Fitting a nanobody to a DUF6894 protein

How can a binder cover oily side chains when acidic ones lie right beside them? Burying hydrocarbon is favorable, but stripping water from a carboxylate is costly unless a polar partner replaces it. The helices and strands of this target, a DUF6894 domain-containing protein from the Rhizobium/Agrobacterium group, pose just that problem.

Target sequence: MAIYFFHLRDGETFEEDTVGVELEDVDSARTEAIVAAREMLAEQITLGAPIGNPIFEVCEGDHVVIFKLVFRDILHS

Starting nanobody: EVQLVESGGGLVQPGGSLRLSCTASGMESSMSIMGWYRQAPGNQRELAATIMFLEYQNYADSVKGRFTISRDKNTVYLQMNSLKPEDTAVYYCHLRDFLHAKRGPDYWGQGTQVTVSS

A model of the two together, with the target as the first chain:
Amino acid sequence: MAIYFFHLRDGETFEEDTVGVELEDVDSARTEAIVAAREMLAEQITLGAPIGNPIFEVCEGDHVVIFKLVFRDILHS
Amino acid sequence: EVQLVESGGGLVQPGGSLRLSCTASGMESSMSIMGWYRQAPGNQRELAATIMFLEYQNYADSVKGRFTISRDKNTVYLQMNSLKPEDTAVYYCHLRDFLHAKRGPDYWGQGTQVTVSS
Repeated sequence: MAIYFFHLRDGETFEEDTVGVELEDVDSARTEAIVAAREMLAEQITLGAPIGNPIFEVCEGDHVVIFKLVFRDILHS
Repeated sequence: EVQLVESGGGLVQPGGSLRLSCTASGMESSMSIMGWYRQAPGNQRELAATIMFLEYQNYADSVKGRFTISRDKNTVYLQMNSLKPEDTAVYYCHLRDFLHAKRGPDYWGQGTQVTVSS
């Protein structure tokens, strides 16, 4: 169990996750990131908002990014 | 429990202004969408404005240039200028969280009445 922080970035725009999510391990964090990104993209499309190029920068308990998830990659198989 | 509390509705003359606010309590989240929907009598609830993660925004065509949505953490605002009788409706605050909510994905306020009339 660890706390994972799911920061968002689109170019120079950055949105910090100040809350975090307690998850079993990094594989759980990767799965959560994929599910959340899919739902967030779906909502952007439904509401007619710009999609942009958002990226999750996921940290475990500290400020070091352990992996990134590019939202647009969720749209490819 | 997450609760959305709206304020700022009322009666105003055409051409006037109102500022709606809505504060979400019971949740602290930076990965959410907040917005304002409205429903006039006999109509379906429709989106007026939304502000998303990374400040992505969208407006209904009928309010573009007159309404401005903004957000400060758990509080969303709708500045409504140049109000018209057609803007008369109940305005509902909406929140959807993608990472930190443990129950249903959508939360709604009870609504605040906006009436634009002479």

All structures and binding changes here are computed, not measured. Each candidate mutates the baseline, the best nanobody so far. Numbering runs sequentially along each chain, without an antibody scheme.

Does Y56D/R96Y reduce binding to the target? Yes, it reduces predicted binding. The binder's Tyr56 hydrogen-bonds to target Asp10 and rests against Gln44, whereas aspartate meets only Ala49. Binder position 96 trades a salt bridge with target Glu43 for a hydrogen bond to Glu39. A more negative binder plausibly suits this acidic surface less well.

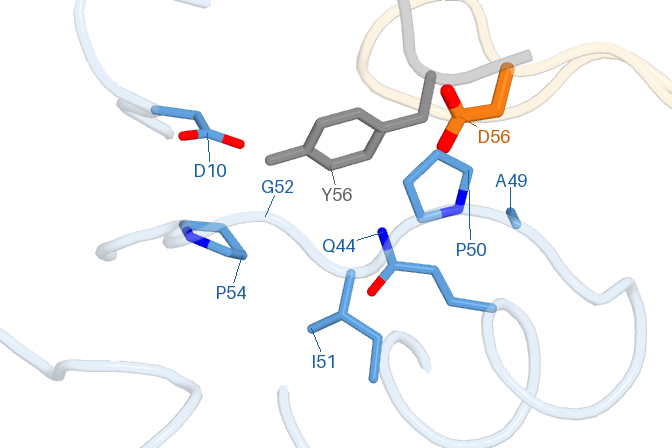
Y56D near target Asp10, Gln44 and Ala49, with the old side chain gray, the new one orange and target residues blue. Dashes in these pictures mark polar contacts in a single prediction; the text goes by what most predictions agree on, which may be fewer bonds.

Does S30P/F53Y make a better or a worse binder? Neither; the prediction stays comparable. The binder's new Tyr53 keeps the ring contacts and adds hydrogen bonds to target Gln44 and the Met40 backbone. Proline, however, loses serine's bond to the target's Glu16 backbone, so the effects may cancel.

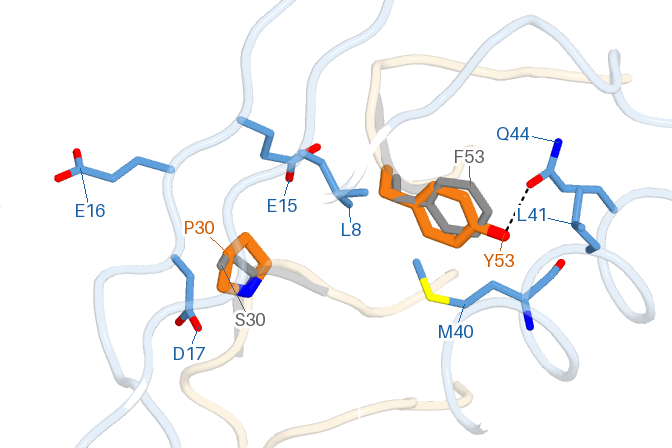
S30P/F53Y with target Glu16, Met40 and Gln44.

Good or bad for binding: S29F/L54Y/F98M? Bad, the model says. The binder's Leu54 nestles among target Leu8, Arg9, Thr13, Phe14 and Pro54, with a backbone hydrogen bond to Glu15. Tyrosine, perhaps too bulky, finds no lasting contact, and the pose shifts. Binder Met98 also loses target Glu43, while position 29 remains peripheral.

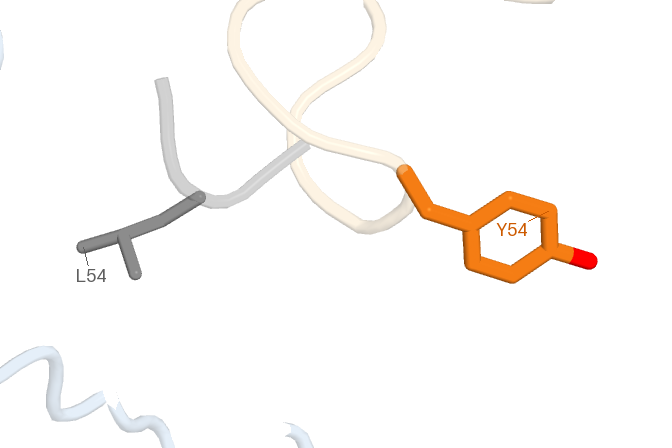
L54Y, with the old binder laid onto the new pose and no target residue close enough to draw.

Does F53L/F98V reduce binding? Yes, it is predicted to. Binder position 53 keeps target Leu8 and Met40 but exchanges Gln44 for Glu15. The binder's Phe98 spans Glu39, Met40 and Glu43 on the target helix, while valine reaches only Met40. Broad rings seem to cover this surface better.

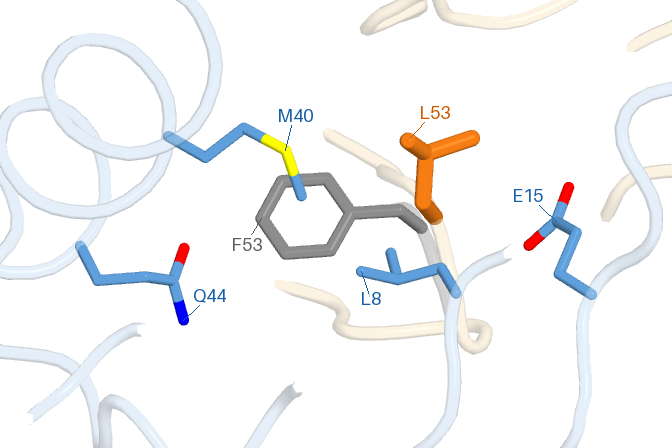
F53L with target Leu8, Glu15, Met40 and Gln44.

Is the binder better or worse with T50N/Y56W? Neither; computed binding is similar. Binder Asn50 only grazes target Leu47, and Trp56 leaves the target's Asp10 and Gln44 to lie against Ala49 and Pro50. The hydrogen bond to Asp10 appears dispensable here.

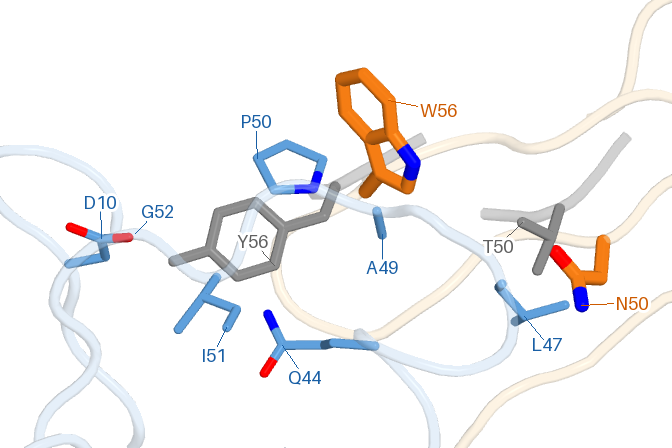
T50N/Y56W with target Asp10, Leu47, Ala49 and Pro50.

Good or bad for binding: M52K/L54N? Very bad, by prediction. Binder Met52 normally lies against target Gln44, Leu47 and Ala49, and binder Leu54 against the strands. Making both polar probably removes important hydrophobic burial, but the candidate cannot be placed reliably, so its contacts are unknown.

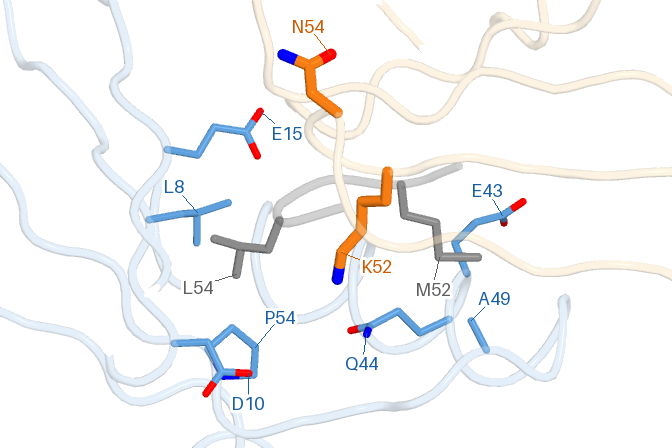
M52K/L54N laid onto the baseline's pose, with target Leu8, Glu15, Gln44 and Ala49.

Does Y56W/N58F reduce binding? No, modelled binding holds. Binder Phe58 leans on target Leu47 where asparagine bonds to its backbone, and binder Trp56 merely brushes target Pro50. New hydrogen bonds from the binder's Ser30 to target Asp17 and the Thr18 backbone may compensate.

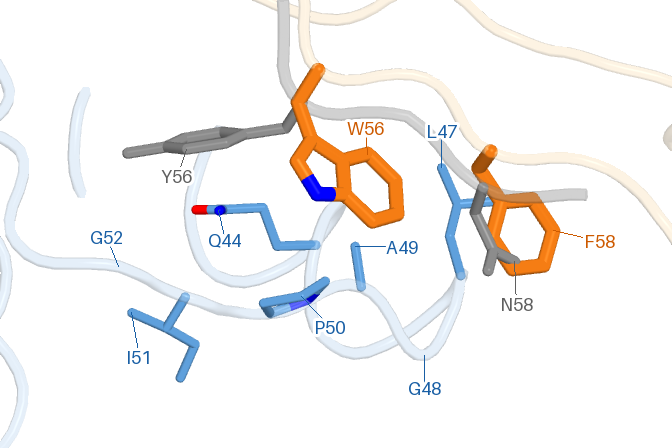
Y56W/N58F with target Leu47, Ala49 and Pro50.

Does H94R/F98W make a better or a worse binder? Neither; it is expected to stay comparable. Tryptophan covers the same helix residues as phenylalanine. Binder Arg94 gains a salt bridge to target Glu43 as binder Arg96 loses its own, so the acid simply changes partners.

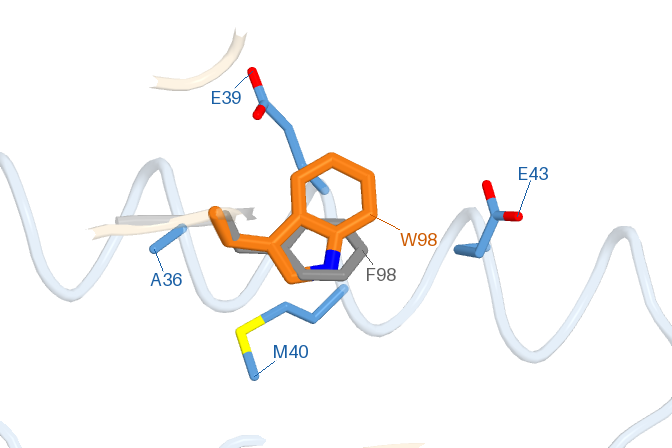
F98W with target Glu39, Met40 and Glu43.

Good or bad for binding: T50V/L54K? Bad, with a large predicted loss. Valine preserves the contact with target Leu47, but lysine abandons leucine's seat on the strands and only skims target Glu15. Binder Glu55 also comes near the like-charged target Asp10. Despite the surrounding acids, this seat seems to need hydrocarbon more than positive charge.

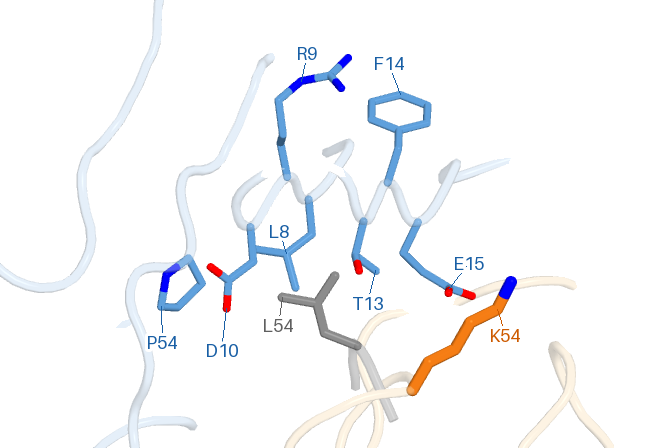
L54K with target Leu8, Thr13, Phe14 and Glu15.

Does I33R/Y56K reduce binding? Yes, computed binding falls. Binder Arg33 gains a salt bridge to target Glu43, and the lysine bonds to target Gln44 and the Pro50 and Ile51 backbones. Yet the tyrosine ring is gone, and binder Met52 loses target Gln44 and Ala49. The added polar bonds may not repay the lost packing.

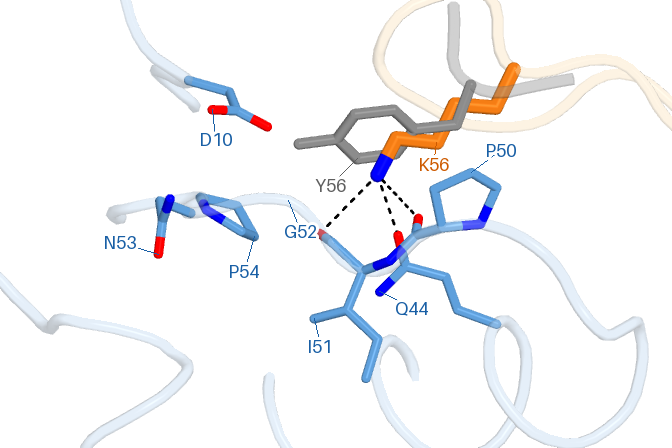
Y56K with target Asp10, Gln44, Pro50 and Ile51.

Is the binder better or worse with S30I/H100S? Worse, in the model. Binder Ile30 lies along target Glu15, Glu16 and Asp17 without serine's hydrogen bond. Binder Ser100 gives up packing against target Val21 and bonds to Glu32. With gains as well as losses, the contacts do not clearly explain the decline.

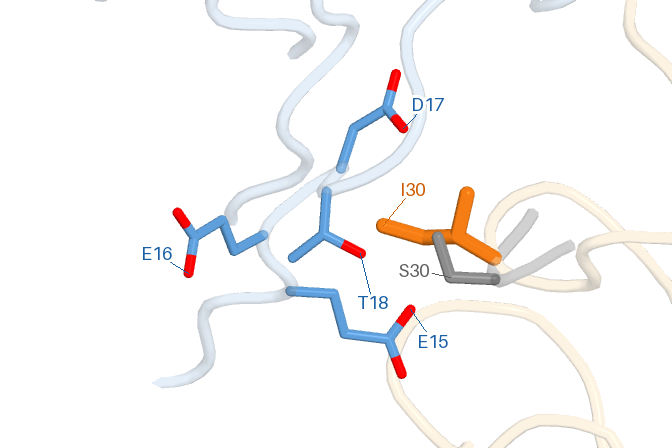
S30I with target Glu15, Glu16 and Asp17.

Good or bad for binding: T50S/L54F/F98L? Bad, as computed. Binder Phe54 keeps much of leucine's seat, including the backbone bond. However, the serine scarcely reaches target Leu47, binder Leu98 misses target Glu39, and binder Tyr56 loses its bond to target Asp10. No single mutation can be blamed.

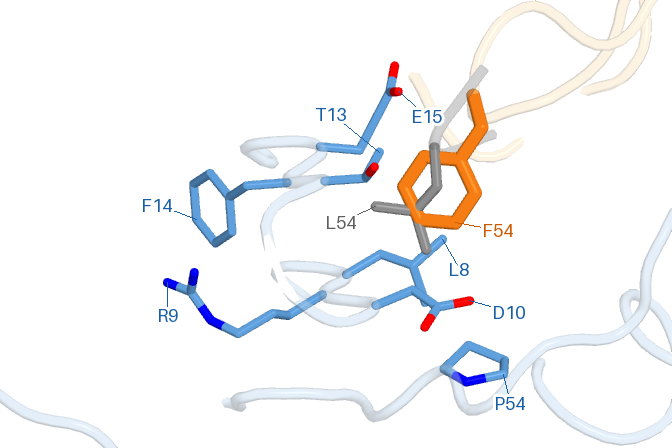
L54F with target Leu8, Asp10, Phe14 and Glu15.

Does M31I/F53Y reduce binding? No, it increases predicted binding, and this candidate replaces the starting nanobody as the baseline. Binder Ile31 keeps target Leu8 and exchanges the acidic Glu15 and Asp17 for Met40, a more natural neighbor for hydrocarbon. Binder Tyr53 again bonds to target Gln44 and the Met40 backbone. That tyrosine brings no net gain alongside S30P, so either isoleucine helps here or proline masks a benefit there.

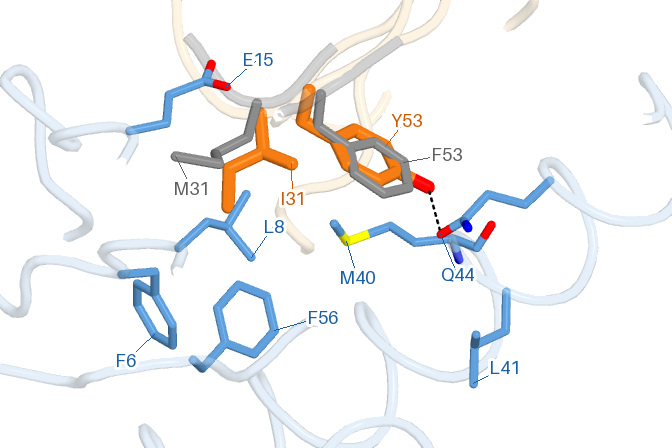
M31I/F53Y with target Leu8, Met40 and Gln44.

Does Y56M/Q57L make a better or a worse binder? A worse one, by prediction. The baseline's Tyr56 bonds to target Asp10 and touches Gln44, Gly52 and Pro54, while methionine makes only glancing contact. Binder position 57 hardly engages either way, so the missing ring is the likelier cause.

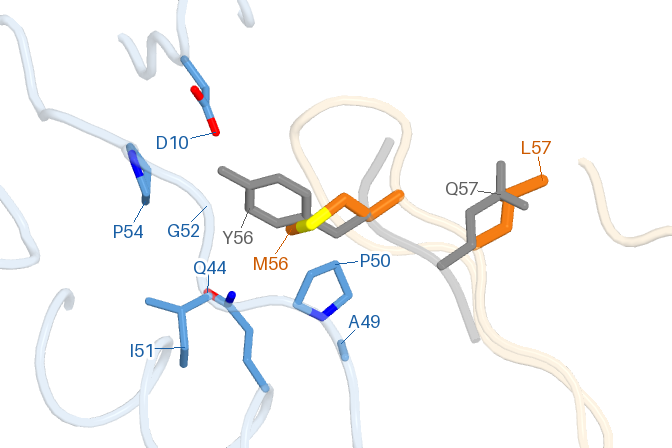
Y56M/Q57L with target Asp10, Gln44, Gly52 and Pro54.

Good or bad for binding: M52S/L99F/A101F? Good, the model says, and all three mutations enter the baseline. Binder Phe99 extends beyond leucine's contact with target Phe6 to Glu32, Ala36 and Phe56, plausibly filling a largely hydrophobic patch. Binder Ser52 replaces methionine's packing with a hydrogen bond to target Gln44, as binder Tyr53 loses its own. The binder's Phe101 has no stable partner.

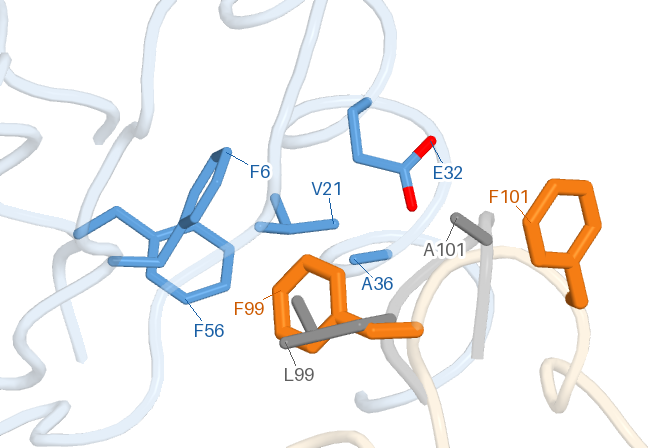
L99F/A101F with target Phe6, Glu32, Ala36 and Phe56.

Does D97L/H100I reduce binding? No, modelled binding increases, and both mutations are kept. Binder Ile100 settles against target Phe6, Val21 and Glu32, where histidine only brushes the latter two. Position 97 of the binder makes no lasting contact before or after, although removing its negative charge may help near an acidic target.

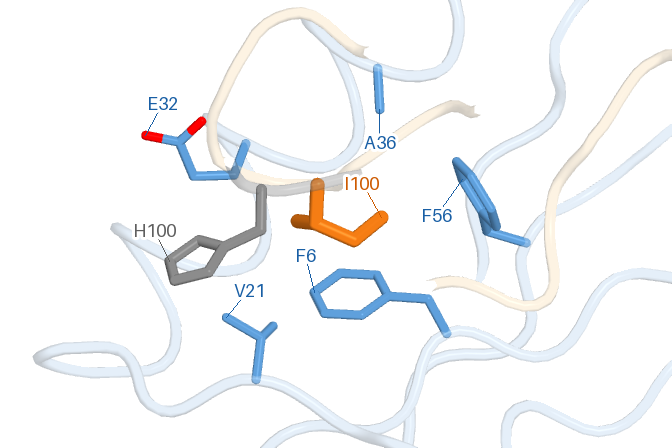
H100I with target Phe6, Val21 and Glu32, the old binder laid onto the new pose.

The best design overall carries M31I/M52S/F53Y/D97L/L99F/H100I/A101F. It has a confidently modelled interface and is predicted to bind far better than the start.

Final sequence: EVQLVESGGGLVQPGGSLRLSCTASGMESSISIMGWYRQAPGNQRELAATISYLEYQNYADSVKGRFTISRDKNTVYLQMNSLKPEDTAVYYCHLRLFFIFKRGPDYWGQGTQVTVSS

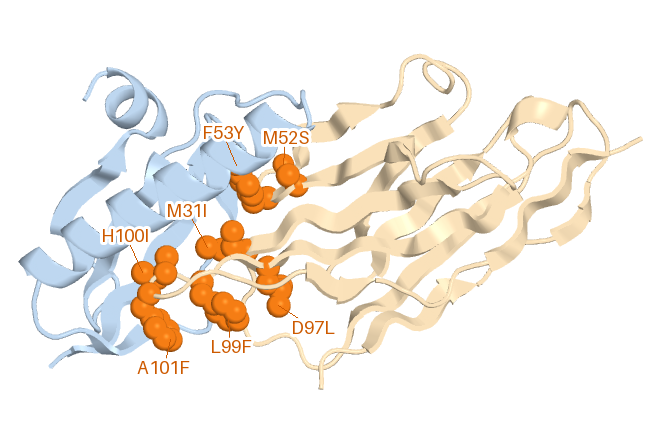
The whole final complex, with the target pale blue, the binder pale orange and mutated side chains as orange spheres.

What does this target want from a binder? The predictions favor leucine at binder position 54 against the strands, and aromatic rings at 53, 56 and 98. They also favor hydrophobic side chains at binder position 31, facing target Leu8 and Met40, and around 99 to 101, facing target Phe6 and Val21. In the final model, binder Ile100 and Phe101 hold that patch, rather than Phe99. Polar links complete the fit: binder Ser52 to target Gln44, binder Tyr53 and Asn58 to the target backbone, and binder Arg96 to target Glu39 and Glu43.

Because the mutations come in groups, these preferences are inferences. The predictions argue most strongly against polar or charged replacements for binder Leu54, and also against enlarging it, removing the rings, or giving up packing merely to add salt bridges and hydrogen bonds.